A binder for this DUF4232 domain-containing protein, from an unclassified Streptomyces, must recognize a site built mostly of loops, where charged, polar and nonpolar groups lie side by side. Covering such a surface displaces water, and each polar group that loses its water needs a new partner. Every structure and binding effect described here is a computational prediction, not a measurement.

The target sequence is: MRTAPRSVSRAAASSMVVAAALGLVGVQAAAQTATAATKEASSIVTCTTANTRLTVTEAARPINHLLLKATNTGTKSCYAYSAPYLRAGADAQAVMAWADETTPQSVVTLKPGQSAYAGILTYSPDGEGGSTVKTLGVFLADRKGDATDQEKTLNLPNSGVFFNSAATVTYWQDNAADALAW

The starting design, a minibinder of 73 residues, is: QEVYINLYDDDIDSLREKRKPIKFLIPDPNDPNKIKIVEIDPKEILKNIGGSFELEHGGEPYRIIVRPIKFSR

The two are predicted to dock like this:
């Protein structure tokens, strides 16, 4: 169907009943015609914490890595934009840095039942400070880079995981091996 | 819109090593059910310990208050 034209559809395809209002010349400038109906991409949605199942596990290799898996549990395909926003522990005010070098060549798209993967480096000797935390807070990014919905909190393995300032998460990958090979 | 950054004593050296803007979760001032991601330059945080500075994100002004937190022994 149609997204509300942003009146704005700089080209409007149909006359509007608002014609009465278009004696309002200043507004009329927005009511141009010739808009072709645009196919909305509504059949593919954004992956959110509401339409995915999120799990976090310890990676056997490399050490100091976790694997975050998002599985599409909805009935429509979804885009896994960019990378997850992660809070290491409930008191973290900032989210983890993204490893920009892991940006995929195209947006990872999940059909129902498919999964995306993000690799998490938890600490390195080059990092500073740190603490052991018991939870990972997860937000999924939308196309504009904002959080898509409410935070999902996951329990970390081993009754907690140590994170320091070197902590970094990959962009979403379509397989676990790529998520762990950066 | 006021955003507090709690800066713990043992995080200051880590903050000095940061080269990229730091991403913070903040409530959307126009919709309390939405979260915005605001990028803050670590140098601005370091310059304003115990004070505040202003920034704009998405057309909205924010006042960032940098609050030092000391560990007690």
């Amino acid at each position: 169907m149609r997204t509300a034209p942003r009146s704005v559809s700089r080209a409007a395809a149909s006359s509007m009943v608002v014609a009465a209002a278009l004696g309002l010349v200043g507004v009329q400038a927005a009511a141009q015609t010739a808009t072709a109906a645009t196919k909305e991409a509504s059949s593919i949605v954004t992956c959110t914490t509401a339409n995915t199942r999120l799990t976090v596990t310890e990676a056997a290799r490399p050490i100091n890595h976790l694997l975050l898996k998002a599985t599409n549990t909805g009935t429509k395909s979804c885009y896994a934009y960019s990378a997850p926003y992660l809070r290491a522990g409930a008191d973290a005010q900032a989210v983890m840095a993204w490893a920009d070098e892991t940006t995929p060549q195209s947006v990872v798209t999940l059909k129902p039942g498919q999964s995306a993967y993000a690799g998490i480096l938890t600490y390195s000797p080059d990092g500073e400070g740190g603490s052991t935390v018991k939870t990972l807070g997860v937000f999924l990014a939308d196309r504009k880079g904002d959080a898509t919905d409410q935070e999902k909190t996951l329990n970390l393995p081993n009754s907690g995981v140590f994170f320091n300032s070197a902590a970094t998460v990959t962009y979403w990958q379509d397989n676990a091996a790529d998520a762990l090979a950066w | 819109q006021e955003v507090y950054i709690n800066l713990y004593d043992d995080d200051i050296d880590s903050l000095r090593e940061k080269r990229k803007p730091i991403k913070f979760l903040i409530p959307d001032p126009n919709d309390p059910n939405k979260i915005k991601i605001v990028e803050i330059d670590p140098k601005e945080i370091l310059k304003n310990i115990g004070g505040s500075f202003e920034l704009e994100h998405g057309g909205e002004p924010y006042r960032i208050i940098v609050r030092p937190i000391k560990f007690s022994r």

Each trial alters the running best, initially this design, and is judged against it.

The first trial changes F to V at position 24 and L to F at position 25, in the binder's second strand. F24 rests on target Q93 and A94, and L25 on target R87, V95 and F139. Predicted binding worsens. The variant cannot be placed reliably on the target, so neither substitution can be singled out.

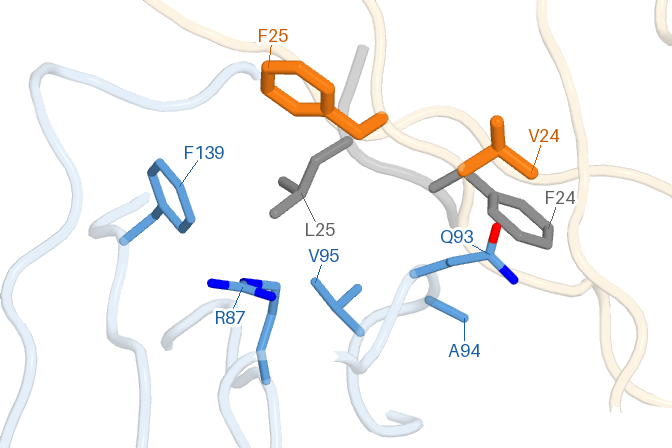
Binder positions 24 (F to V) and 25 (L to F) are overlaid on the earlier pose, with old side chains gray, new ones orange, and target R87, Q93, A94, V95 and F139 blue. Each close-up shows one of several predicted models, with close polar atoms joined by dashes; the text goes by what most predictions agree on, which may be fewer bonds.

The second trial changes I to H at position 5 and K to H at position 36. I5, in the first strand, grazes target Q93, while K36, in the third, forms a salt bridge with target D146. The modelled interface is plausibly less stable, and its geometry is uncertain. Histidine, usually neutral, may be a poor partner for aspartate, though either substitution could be responsible.

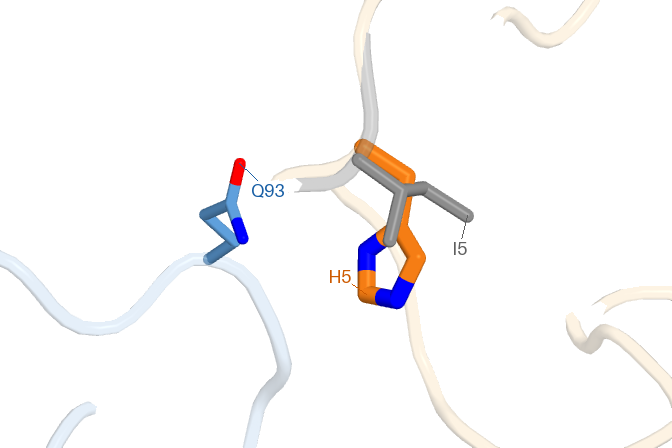
I to H at position 5 is overlaid on the earlier pose beside target Q93.

The third trial changes I to T at position 5, at the edge of target Q93, and L to S at position 25, against target R87, V95 and F139. The pair is a predicted setback. No dependable pose emerges, perhaps because both replacements give up nonpolar surface.

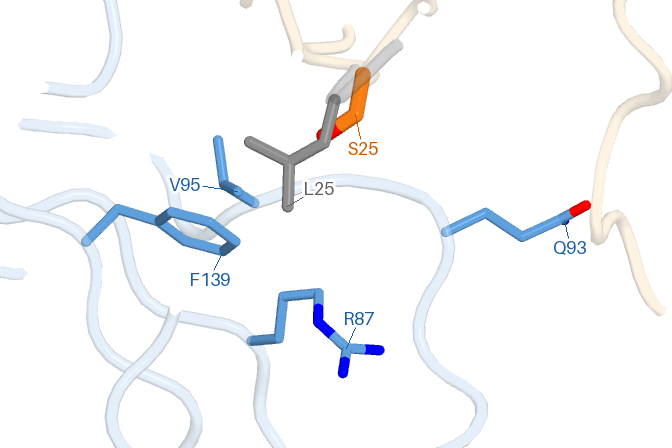
L to S at position 25 is overlaid on the earlier pose near target R87, Q93, V95 and F139.

The fourth trial changes I to W at position 5, beside target Q93, and I to F at position 37, where the third strand meets target Y85 and D146. Binding is expected to worsen. The rings may be hard to accommodate, but the pose is too uncertain to show this.

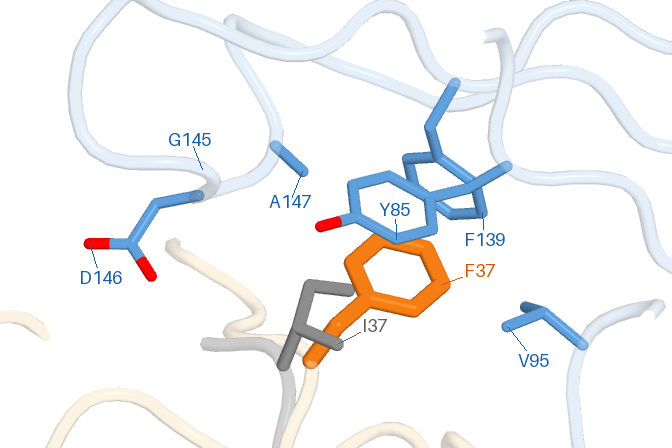
I to F at position 37 is overlaid on the earlier pose near target Y85, V95, F139 and D146.

The fifth trial changes only I to V at position 5, trimming the residue that skims target Q93. The computed interface is plausibly less stable, with no well-defined arrangement. So faint a contact does not explain the loss; isoleucine may instead support the binder's own fold.

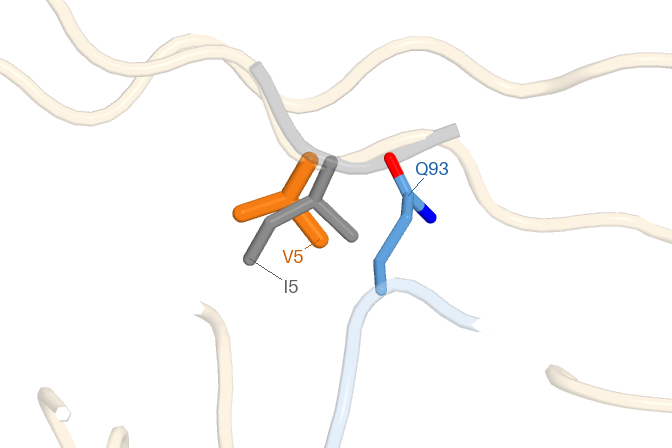
I to V at position 5 is overlaid on the earlier pose beside target Q93.

The sixth trial changes S to K at position 14, where the first helix touches target E128, and L to N at position 25, against target R87, V95 and F139. The prediction is a setback, and the starting design remains the running best. Placement is again unreliable. Like the phenylalanine and serine variants, this one is consistent with a preference for leucine at position 25, although none isolates it.

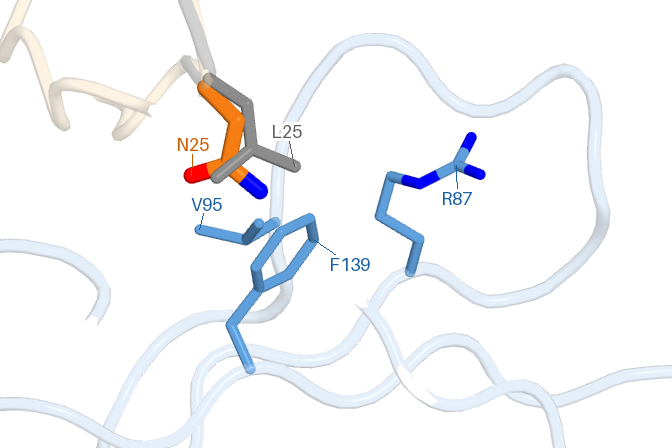
L to N at position 25 is overlaid on the earlier pose near target R87, V95 and F139.

The seventh trial changes Y to N at position 8, a loop residue with no persistent target contact. Predicted binding improves greatly, and N8 is carried forward. The binder adopts a different pose, yet asparagine makes no lasting contact either. The effect is presumably indirect, perhaps through the shape of the loop, since asparagine readily fits into turns.

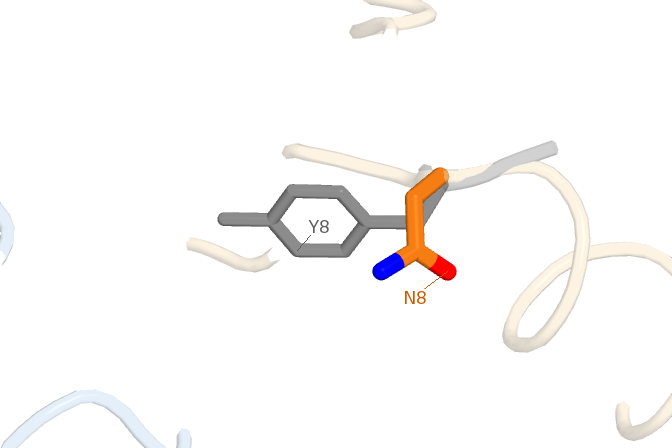
Y to N at position 8 is shown with the old binder laid onto the new pose and no target residue near enough to draw.

The eighth trial changes N to W at position 6 and K to F at position 23. N6 makes a backbone hydrogen bond to target Q93. K23 lies against target Y85, V95 and W98, and its backbone bonds to that of V95. The modelled interface is plausibly far less stable. Both hydrogen bonds survive in a different pose, but F23 lacks lysine's packing, suggesting that a rigid ring substitutes poorly for a long, flexible chain. Binder W6 may also contribute.

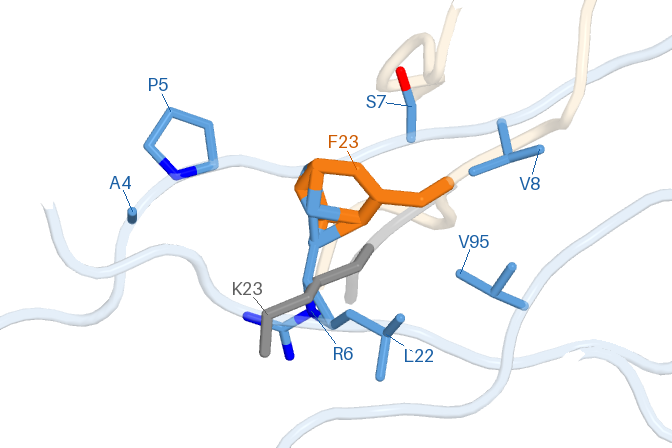
K to F at position 23 is shown with target A4, P5, R6, S7, V8, L22 and V95.

The ninth trial changes I to T at position 37, which now rests on target Y85. This is predicted to be a large setback, leaving no trustworthy pose. Threonine keeps the branching but is smaller and more polar, so nonpolar contact with the tyrosine probably matters. The earlier phenylalanine variant hints that shape counts too.

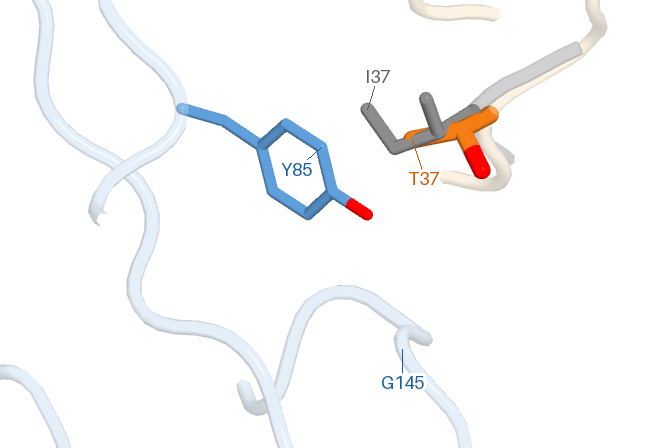
I to T at position 37 is overlaid on the earlier pose near target Y85 and G145.

The tenth trial changes I to L at position 22, a second-strand residue that brushes target A94. Computed binding worsens. Leucine has no regular contact and the pose shifts: binder K36 gains a salt bridge to target D146, while binder D10 and D13 leave target G129 and E128, respectively. Isoleucine's stronger preference for strands may help hold the binder in position.

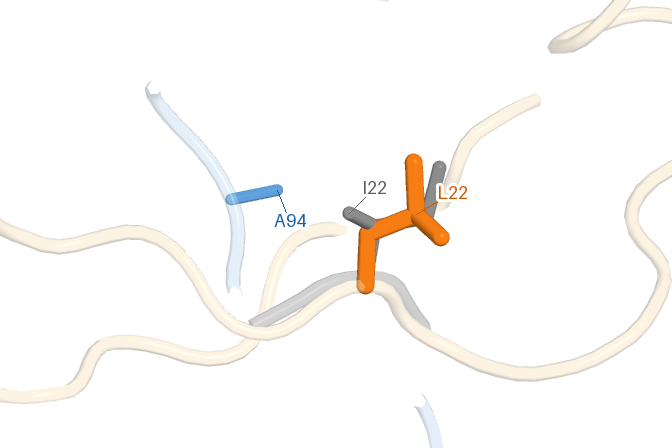
I to L at position 22 is shown beside target A94.

The eleventh trial changes F to S at position 24, which covers target Q93 and A94. The predicted interface is much less stable, and the binder finds no clear placement. Serine, like valine earlier, is probably too small to replace the ring's broad surface.

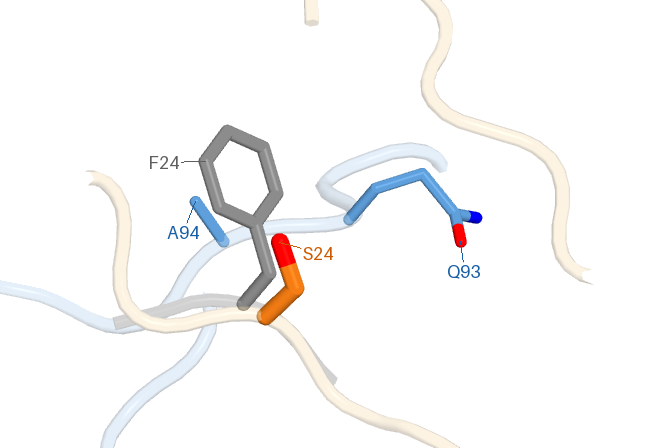
F to S at position 24 is shown with target Q93 and A94.

The twelfth trial changes N to L at position 6 and E to L at position 17. N6 has its backbone bond to target Q93, and E17, in the helix, presses against the similarly charged target E128. In the prediction, the pair is likely a wash and is not retained. The pose shifts, but L6 keeps the bond and L17 still touches E128. Any relief of repulsion may be small or offset by the other substitution.

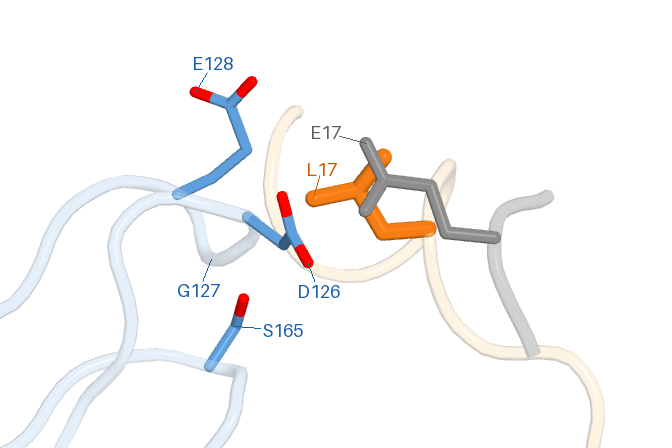
E to L at position 17 is shown with target D126, G127, E128 and S165.

The thirteenth trial changes D to S at position 31, a loop residue without a consistent target partner. Predicted binding holds, and the running best is unchanged. Although the pose shifts, serine also stays unengaged, which probably accounts for the indifference.

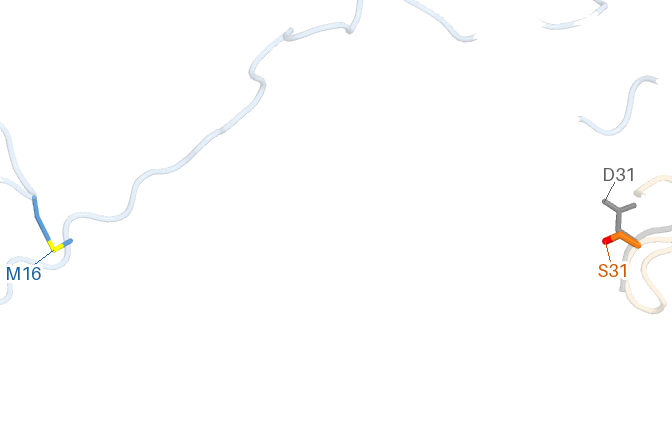
D to S at position 31 is shown with target M16.

The fourteenth trial changes K to R at position 23, against target Y85, V95 and W98, and G to K at position 58, a loop site with no sustained contact. The modelled interface is plausibly more stable, and both substitutions are kept. R23 preserves the packing and backbone bond, while K58 forms a salt bridge with target D146 and a hydrogen bond to the backbone of target K144. As the pose shifts, binder K20 also bonds to the backbone of target W98. The new charge pair is an appealing explanation, but arginine may share the credit.

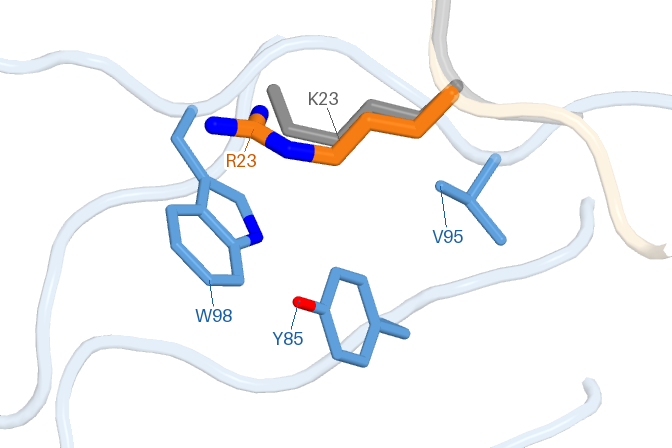
K to R at position 23 is shown with target Y85, V95 and W98.

The fifteenth trial changes F to Y at position 24, over target Q93 and A94. The computed result is a wash, so F24 stays. Tyrosine covers the same residues, although binder K58 loses its bond to target K144. The aromatic ring seems to be what counts, with or without a hydroxyl.

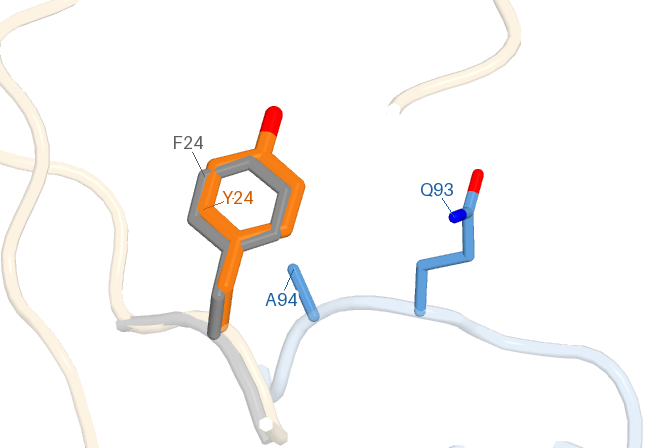
F to Y at position 24 is shown with target Q93 and A94.

The sixteenth trial changes I to Y at position 5 and S to W at position 14. I5 lightly touches target Q93, and S14 just reaches target E128 and S165. Predicted binding worsens sharply. Y5 now lies against Q93 and W14 against S165, but binder K20 and K58 lose their hydrogen bonds to the target backbone. The added bulk may disturb the fit elsewhere.

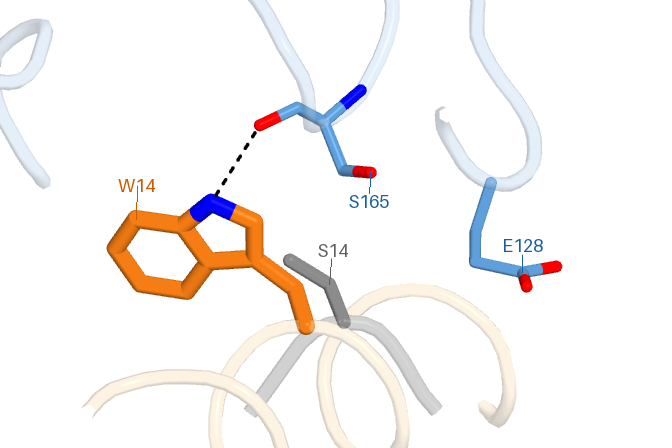
S to W at position 14 is shown with target E128 and S165.

The seventeenth trial changes R to L at position 23, against target Y85, V95 and W98, and K to Y at position 58, which engages target K144 and D146. The pair is expected to be a large setback. L23 keeps its other contacts but loses W98, and Y58 merely grazes D146. A new contact between binder L25 and target Q93 apparently cannot repay the lost packing, salt bridge and hydrogen bond.

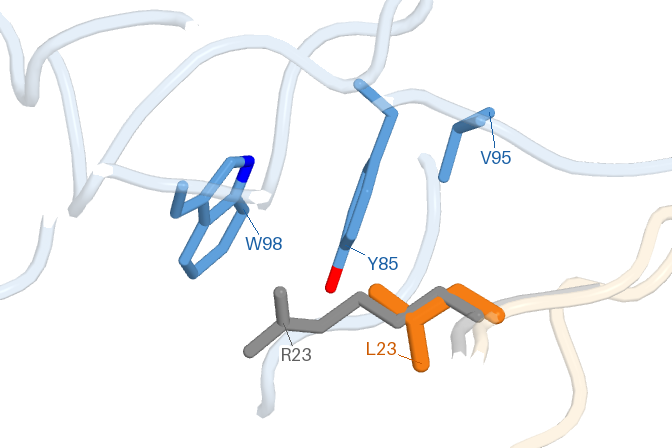
R to L at position 23 is shown with target Y85, V95 and W98.

The eighteenth trial changes E to K at position 17 and I to V at position 26. E17 sits near the negative charge of target E128, while I26, in the second strand, has no stable target contact. The pair is a predicted improvement, and both substitutions are kept. In a shifted pose, K17 lies against E128, forms a salt bridge with it and bonds to the backbone of target D126. Binder S14 also settles onto E128, while V26 remains unengaged. Turning repulsion into attraction is the likely reason, though an indirect effect of valine cannot be excluded.

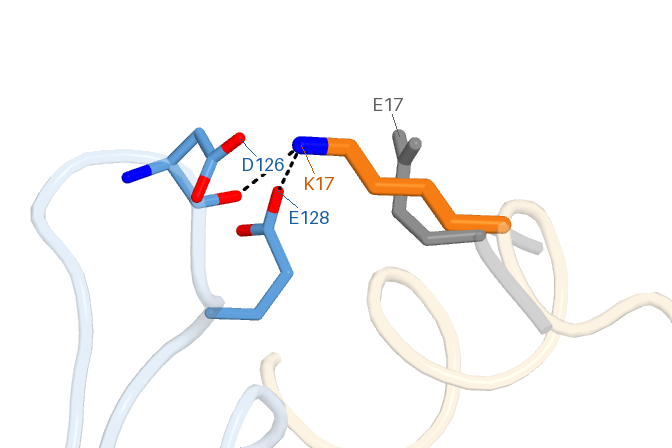
E to K at position 17 is shown with target D126 and E128.

The best design overall, predicted to bind far better than the start, carries N8, K17, R23, V26 and K58: QEVYINLNDDDIDSLRKKRKPIRFLVPDPNDPNKIKIVEIDPKEILKNIGGSFELEHKGEPYRIIVRPIKFSR

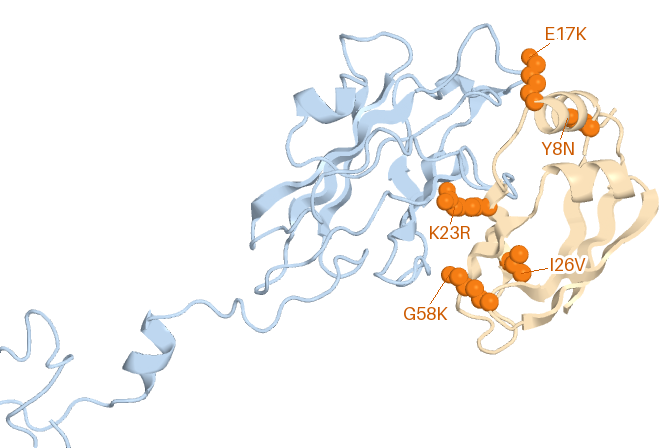
The whole final complex shows the target in pale blue, the binder in pale orange and side chains that differ from the start as orange spheres.

For this target, the predictions favor a binder strand that pairs with the backbone of target Q93 and V95 and covers the surrounding surface. On the binder, that means a long arginine or lysine at position 23, reaching target W98, an aromatic ring at 24, and probably leucine at 25, supported by isoleucine at 37 against target Y85. Around this center they favor positive charge, with binder lysines at 17, 20 and 58 facing target E128, D100 and D146, respectively, although no trial isolates these pairs.

Binder positions with little or no contact also count: the predictions prefer asparagine to tyrosine at 8, and isoleucine at 5 and 22. They disfavor small polar side chains at 24 and 37, and probably at 25. On the weaker evidence of paired substitutions, they also discourage added aromatic bulk at 5, 14, 23, 25 and 37, and loss of the charge at 58.